# Side-chain swaps in a minibinder against Campylobacter hemerythrin

The target is hemerythrin from Campylobacter, a member of a family of helical iron-binding proteins.

Target sequence, possibly one domain of the protein: MLPKWDKIYSVHHGKIDNQHKKLFELAAKVEHIFDKPVHRDEIKALLTDFFNYMKYHFDDEEKYMQFICYPDFERHRQIHKEIIQSMIKIIQNIKTTNDLKEKLYIMVKKWLLEHILMKI

The site is a mostly helical surface, with hydrophobic side chains bordered by charged ones and a short loop at one end. A 72-residue minibinder covers it with helices 1 and 3.

Starting binder sequence: NPASESDMLFAIADALTSLFDLFENPEGTEAEIEAEIERLKRRFRERYSEESAREFDRKLDEAVAHLREARQ

Predicted structure:
């Protein structure tokens, strides 16, 4: 079961918190379809939405951290790169359309957990 | 011209979703599959650096090997 938004995950910045909330909403959509028969096109659309939003969020978060001279900016940038690299490896190992749905769930879970866990 | 990690992720994912249709078609020929793989590699190479294109080729070939294994 994927984590849901909670105020404990706040980074005390309204814009970034709203982006994190949207990521949890995308995760809820993926969880909702996990046990359901869904058409391949719906899974592909969710995957596309997820990757587009992830890129938007990472880019915007990095711009903000750079703008405020965040002391750990380079560490966070490296974490983003490693998350994306691990998702590439997951995608490379999909074998069927049903496997794609399962891999999407794993990728969303990995993103939420690793992104949140890397906040100190 | 270099592909970012995000560009690489999107390109691999897009390529695989395109290839799924061919691999799941029982009447799909090996020639059709190979032609699509080459088209996807050419499209990426036209947009990104040669170094990125070599990385895309390698990653796509690895993914296709997994698809072929599953088809057996």
């Amino acid at each position: 079961m994927l984590p849901k938004w909670d105020k404990i995950y706040s980074v005390h910045h309204g814009k970034i918190d709203n982006q994190h909330k949207k990521l949890f909403e995308l995760a809820a959509k993926v969880e909702h379809i996990f046990d359901k028969p869904v058409h391949r096109d719906e899974i592909k659309a969710l995957l596309t939405d997820f990757f587009n939003y992830m890129k938007y969020h990472f880019d915007d978060e990095e711009k903000y951290m750079q703008f405020i001279c965040y002391p750990d900016f380079e560490r966070h940038r490296q974490i983003h790169k490693e998350i994306i690299q691990s998702m590439i490896k997951i995608i490379q190992n999909i074998k069927t359309t049903n496997d794609l749905k399962e891999k999407l769930y794993i990728m969303v879970k990995k993103w939420l957990l690793e992104h949140i866990l890397m906040k100190i | 011209n270099p592909a970012s990690e995000s560009d690489m992720l999107f390109a691999i994912a897009d390529a695989l979703t395109s290839l799924f249709d061919l691999f799941e078609n029982p009447e799909g020929t090996e020639a059709e599959i190979e032609a699509e793989i080459e088209r996807l590699k050419r499209r990426f190479r036209e947009r990104y650096s040669e170094e990125s294109a070599r990385e895309f080729d390698r990653k796509l070939d690895e993914a296709v090997a997994h698809l072929r294994e599953a088809r057996q």

All structures and binding changes described here are computed predictions, not experimental observations.

## L67→V

Binder L67, in helix 3, rests against target K95. With valine there, predicted binding is about level with the starting design.

V67 touches target Q92 instead, and binder A70 gains a backbone hydrogen bond to K95, while binder F20 loses target L100. These changes may cancel out. Leucine stays.

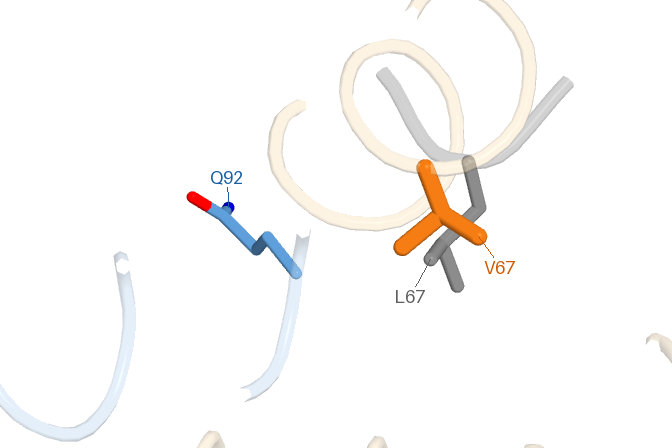
L67→V near target Q92, with the old binder laid onto the new pose, the old side chain gray, the new one orange and the target blue. Only one of the repeated predictions is pictured each time, with dashes for its possible hydrogen bonds; some don't hold up in repeat predictions, and the text doesn't count them.

## E62→I

Binder E62, in helix 3, hydrogen-bonds to target Q92. After E62→I, the modelled interface is about as stable as before.

Isoleucine cannot make that hydrogen bond but packs against Q92, which may compensate. The swap is not kept.

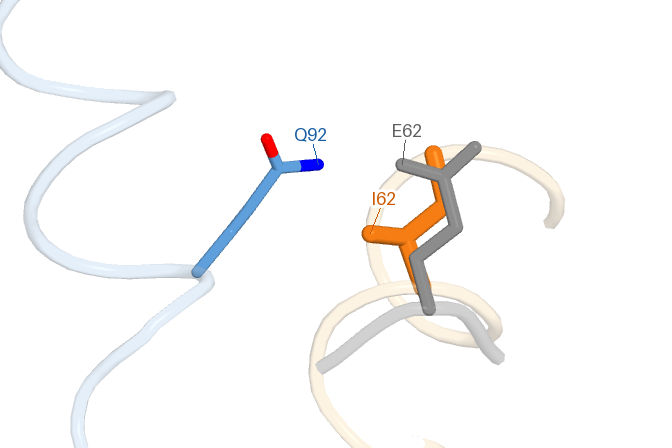
E62→I beside target Q92.

## L9→I

Binder L9, in helix 1, sits among target F51, I84, M87 and I88. L9→I is predicted to make binding weaker.

The mutant has no reliable placement on the target. Isoleucine branches closer to the backbone, so it may fit this hydrophobic patch less well. Leucine stays.

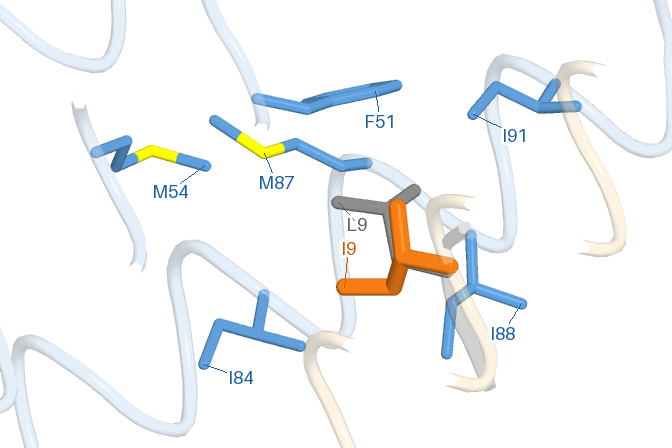
L9→I among target F51, M54, I84, M87, I88 and I91.

## L67→S

This mutant puts a small polar serine in place of binder L67, which touches target K95. Binding is expected to remain much the same.

S67 meets target Q92. Binder D21 adds a contact with target K44, and binder A70 gains target N93 and a backbone hydrogen bond to K95. Since valine also changes little, the position looks tolerant. The starting design remains the best so far.

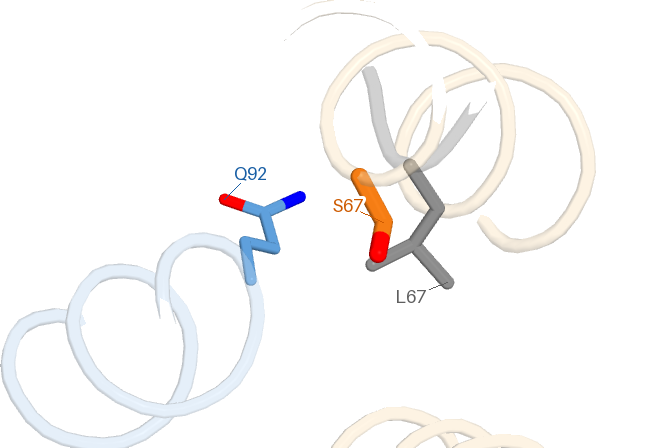
L67→S near target Q92, with the old binder laid onto the new pose.

## A70→G

Binder A70, near the end of helix 3, lies against target K95. With glycine, computed binding falls below the best design so far.

No dependable bound structure emerges. Losing the methyl group may remove useful packing and loosen the helix end. Alanine stays.

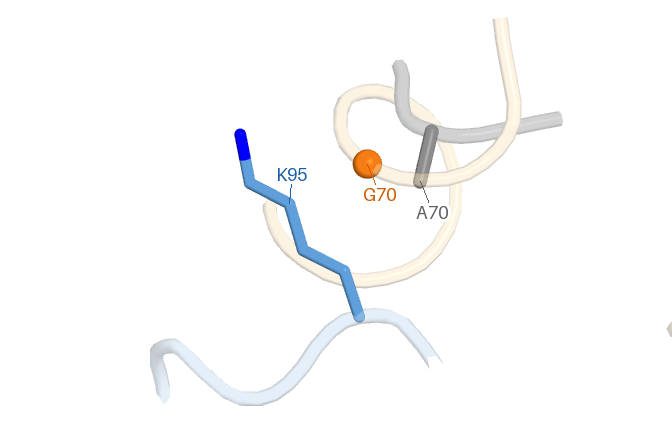
A70→G near target K95, with the mutant laid onto the earlier design's pose.

## F10→H

Binder F10, in helix 1, contacts target F51, N52 and K55. After F10→H, the modelled interface is far less stable.

The mutant's contacts are uncertain. Histidine keeps a ring, but a smaller, more polar one that probably partners F51 poorly. The swap is dropped.

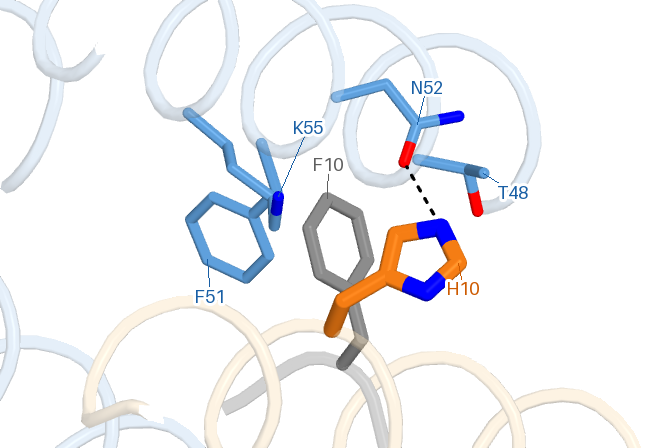
F10→H with target T48, F51, N52 and K55.

## F10→E

Here glutamate replaces the same binder ring beside target F51, N52 and K55. F10→E makes predicted binding much weaker.

Again the binder cannot be placed with confidence. Glutamate could in principle pair with K55, but both swaps suggest that hydrophobic surface matters more here. Phenylalanine stays.

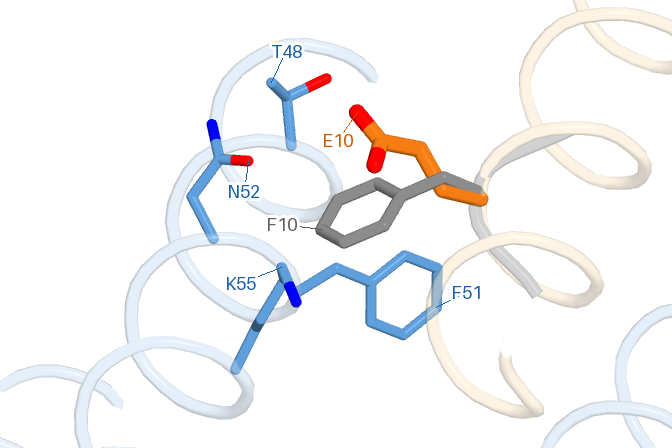
F10→E with target T48, F51, N52 and K55, with the mutant laid onto the earlier design's pose.

## A70→Y

Tyrosine replaces binder A70, the small neighbor of target K95. Binding is expected to weaken sharply.

There is no trustworthy structure to inspect, but the ring may crowd the target loop. Together with the glycine result, this suggests that alanine is about the size that fits, and it stays.

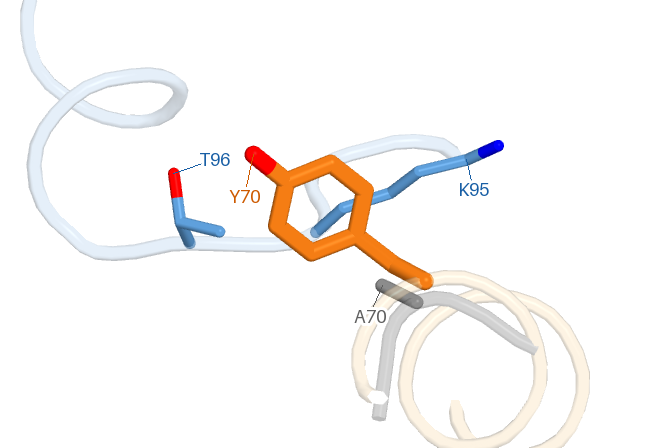
A70→Y near target K95 and T96, with the mutant laid onto the earlier design's pose.

## A63→G

Binder A63, in helix 3, presses on target Q92. The glycine mutant shows a predicted gain in binding over the best design so far.

G63 only grazes Q92. Glycine usually costs helix stability, but here the extra room may let the two surfaces settle together. G63 is carried forward.

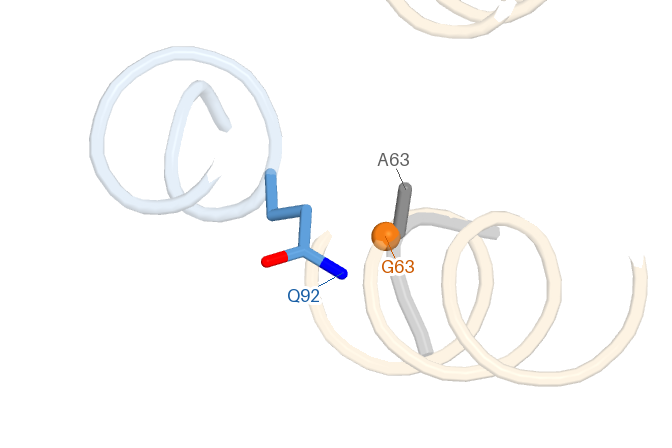
A63→G beside target Q92.

## F20→L

Binder F20, in helix 1, touches target I94 and L100. After F20→L, the modelled interface is far more stable.

L20 keeps L100 and exchanges I94 for target R40 and T96. Binder E24 also gains T96, and binder L67 picks up I94. A smaller hydrophobic side chain probably fits better beside the loop and lets its neighbors approach. L20 joins G63 in the best design so far.

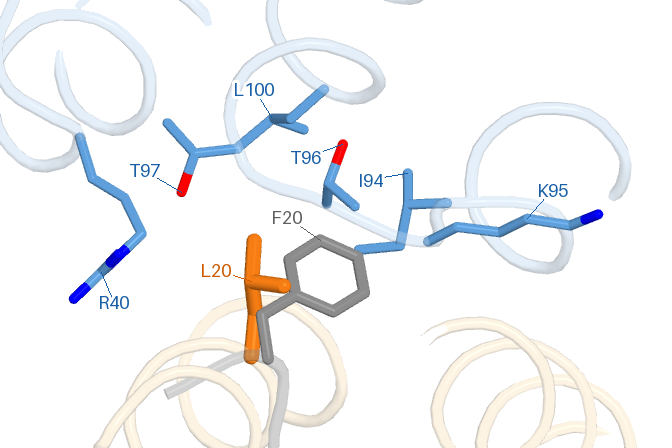
F20→L with target R40, I94, K95, T96, T97 and L100.

## S6→W

Binder S6, early in helix 1, contacts only target K55. S6→W is predicted to make binding stronger.

W6 retains K55 and reaches target M54, F58 and I84. Its broad ring likely covers hydrophobic surface that serine leaves open. W6 is kept alongside L20 and G63.

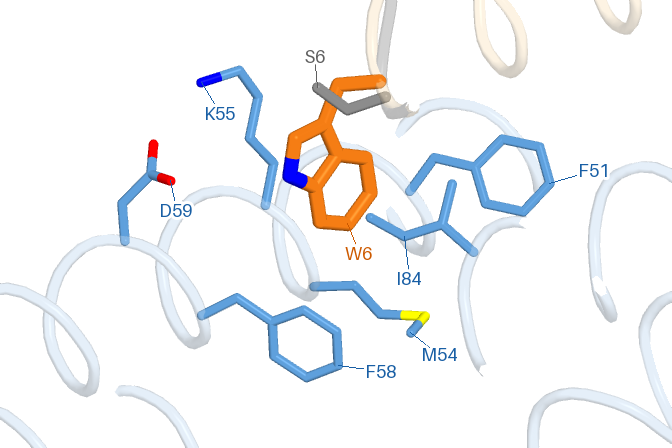
S6→W with target F51, M54, K55, F58, D59 and I84.

## L20→Y

Binder L20 lies against target R40, T96 and L100. When tyrosine replaces it, binding is expected to weaken.

Y20 touches target R40, K95, T96 and T97 and hydrogen-bonds to T97. However, both it and binder T17 lose L100, while binder E24 loses its R40 salt bridge and T96 contact. The new hydrogen bonds apparently do not repay that disruption. Leucine stays.

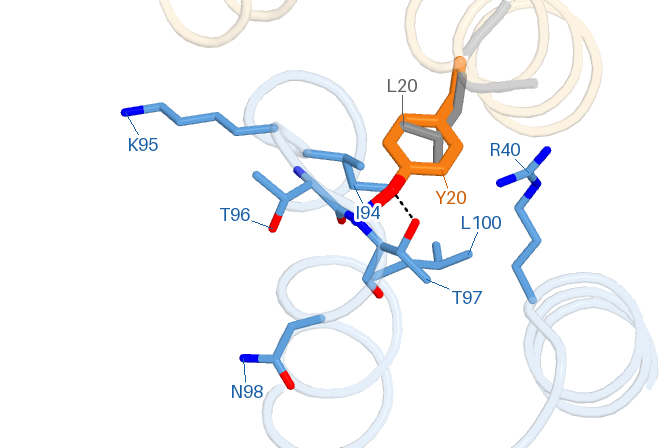
L20→Y with target R40, I94, K95, T96, T97, N98 and L100.

## L9→I alongside W6, L20 and G63

Binder L9 still contacts target F51, I84, M87 and I88. Swapping it for isoleucine in this background gives a computed loss in binding relative to the best design so far.

I9 touches the same residues, so the contacts do not explain the loss. Branching geometry or isoleucine's lower helix preference could account for both results. Leucine is retained.

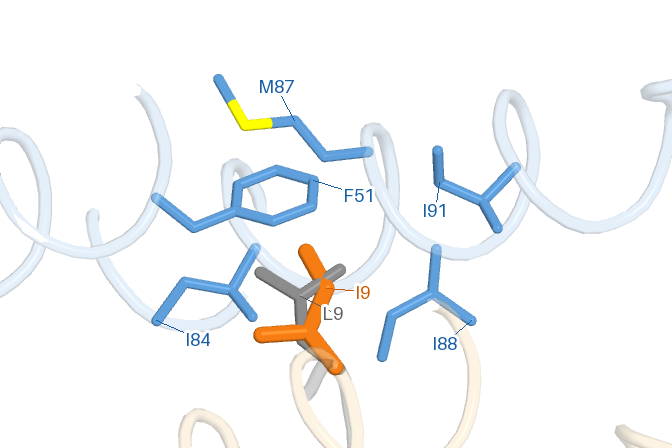
L9→I among target F51, I84, M87, I88 and I91.

## L20→D

Aspartate replaces binder L20, next to target R40, T96 and L100. The resulting interface is predicted to be far less stable.

No convincing bound arrangement is found. Despite the nearby arginine, burying a charge where leucine packed is probably costly. The swap is dropped.

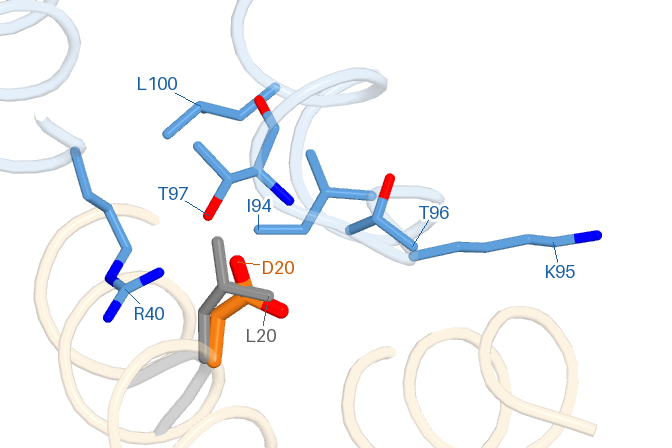
L20→D with target R40, I94, K95, T96, T97 and L100, with the mutant laid onto the earlier design's pose.

## G63→N

Binder G63 makes only glancing contact with target Q92. G63→N makes modelled binding weaker.

N63 packs against Q92, and binder I12 and L16 gain target I91 and I94, respectively. Meanwhile, binder T17 loses target L100, and binder L20 and D21 lose their packing against target R40. As with alanine, a side chain here may hinder the binder's seating. Glycine stays.

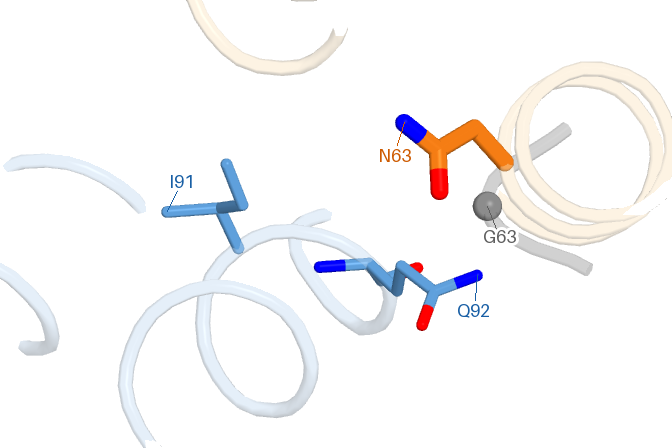
G63→N beside target I91 and Q92.

## L20→F

This swap restores phenylalanine at binder position 20, where leucine touches target R40, T96 and L100. Binding is expected to weaken.

F20 contacts target R40 and I94 through T97, but misses L100. Binder L16 gains target Q92, while binder T17 loses L100 and binder E24 loses packing against T96 and T97. As with tyrosine, the ring seems too bulky for its neighbors to settle. Leucine stays.

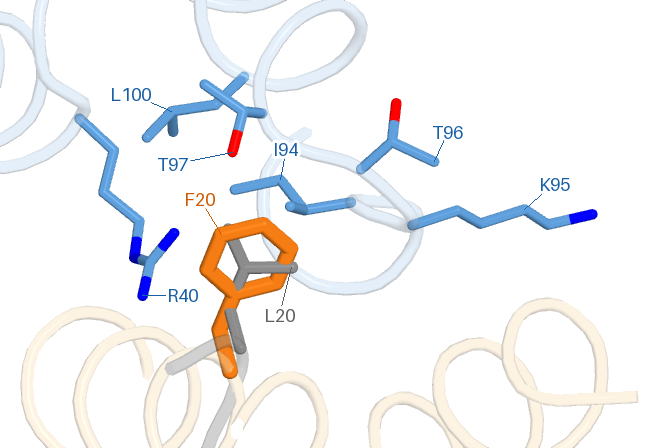
L20→F with target R40, I94, K95, T96, T97 and L100.

## S6→W, F20→L and A63→G together

The overall best design carries these three swaps. Its interface is modelled with confidence, and its predicted binding is far better than that of the start.

Its sequence: NPASEWDMLFAIADALTSLLDLFENPEGTEAEIEAEIERLKRRFRERYSEESAREFDRKLDEGVAHLREARQ

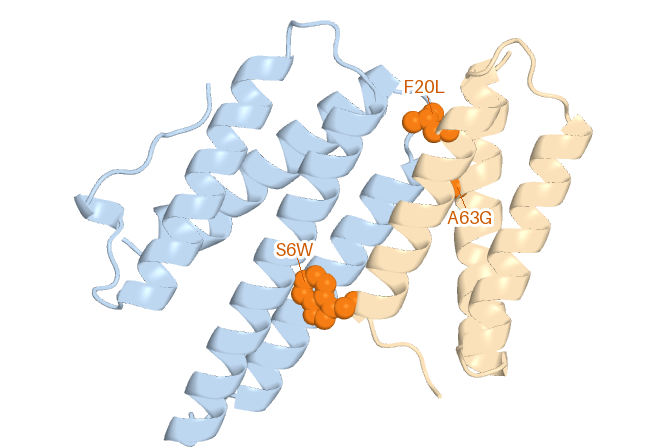
The whole final complex, with the target pale blue, the binder pale orange and the side chains that differ from the start as orange spheres.

## What this target wants from a binder

On binder helix 1, the predictions favor hydrophobic side chains of particular shapes: tryptophan at 6 reaching target M54 and F58, leucine at 9 among target F51, I84, M87 and I88, and phenylalanine at 10 against F51. At binder position 20 they favor leucine, which reaches target L100 while nearby binder D21 and E24 form salt bridges with target R40.

On binder helix 3, they favor small residues: glycine at 63 opposite target Q92, and alanine at 70 against target K95. Binder positions 62 and 67 tolerate the swaps tried.

The binder choices they disfavor are isoleucine at 9, polar or charged residues at 10, aromatic rings or aspartate at 20, added bulk at 63, and either glycine or a large ring at 70.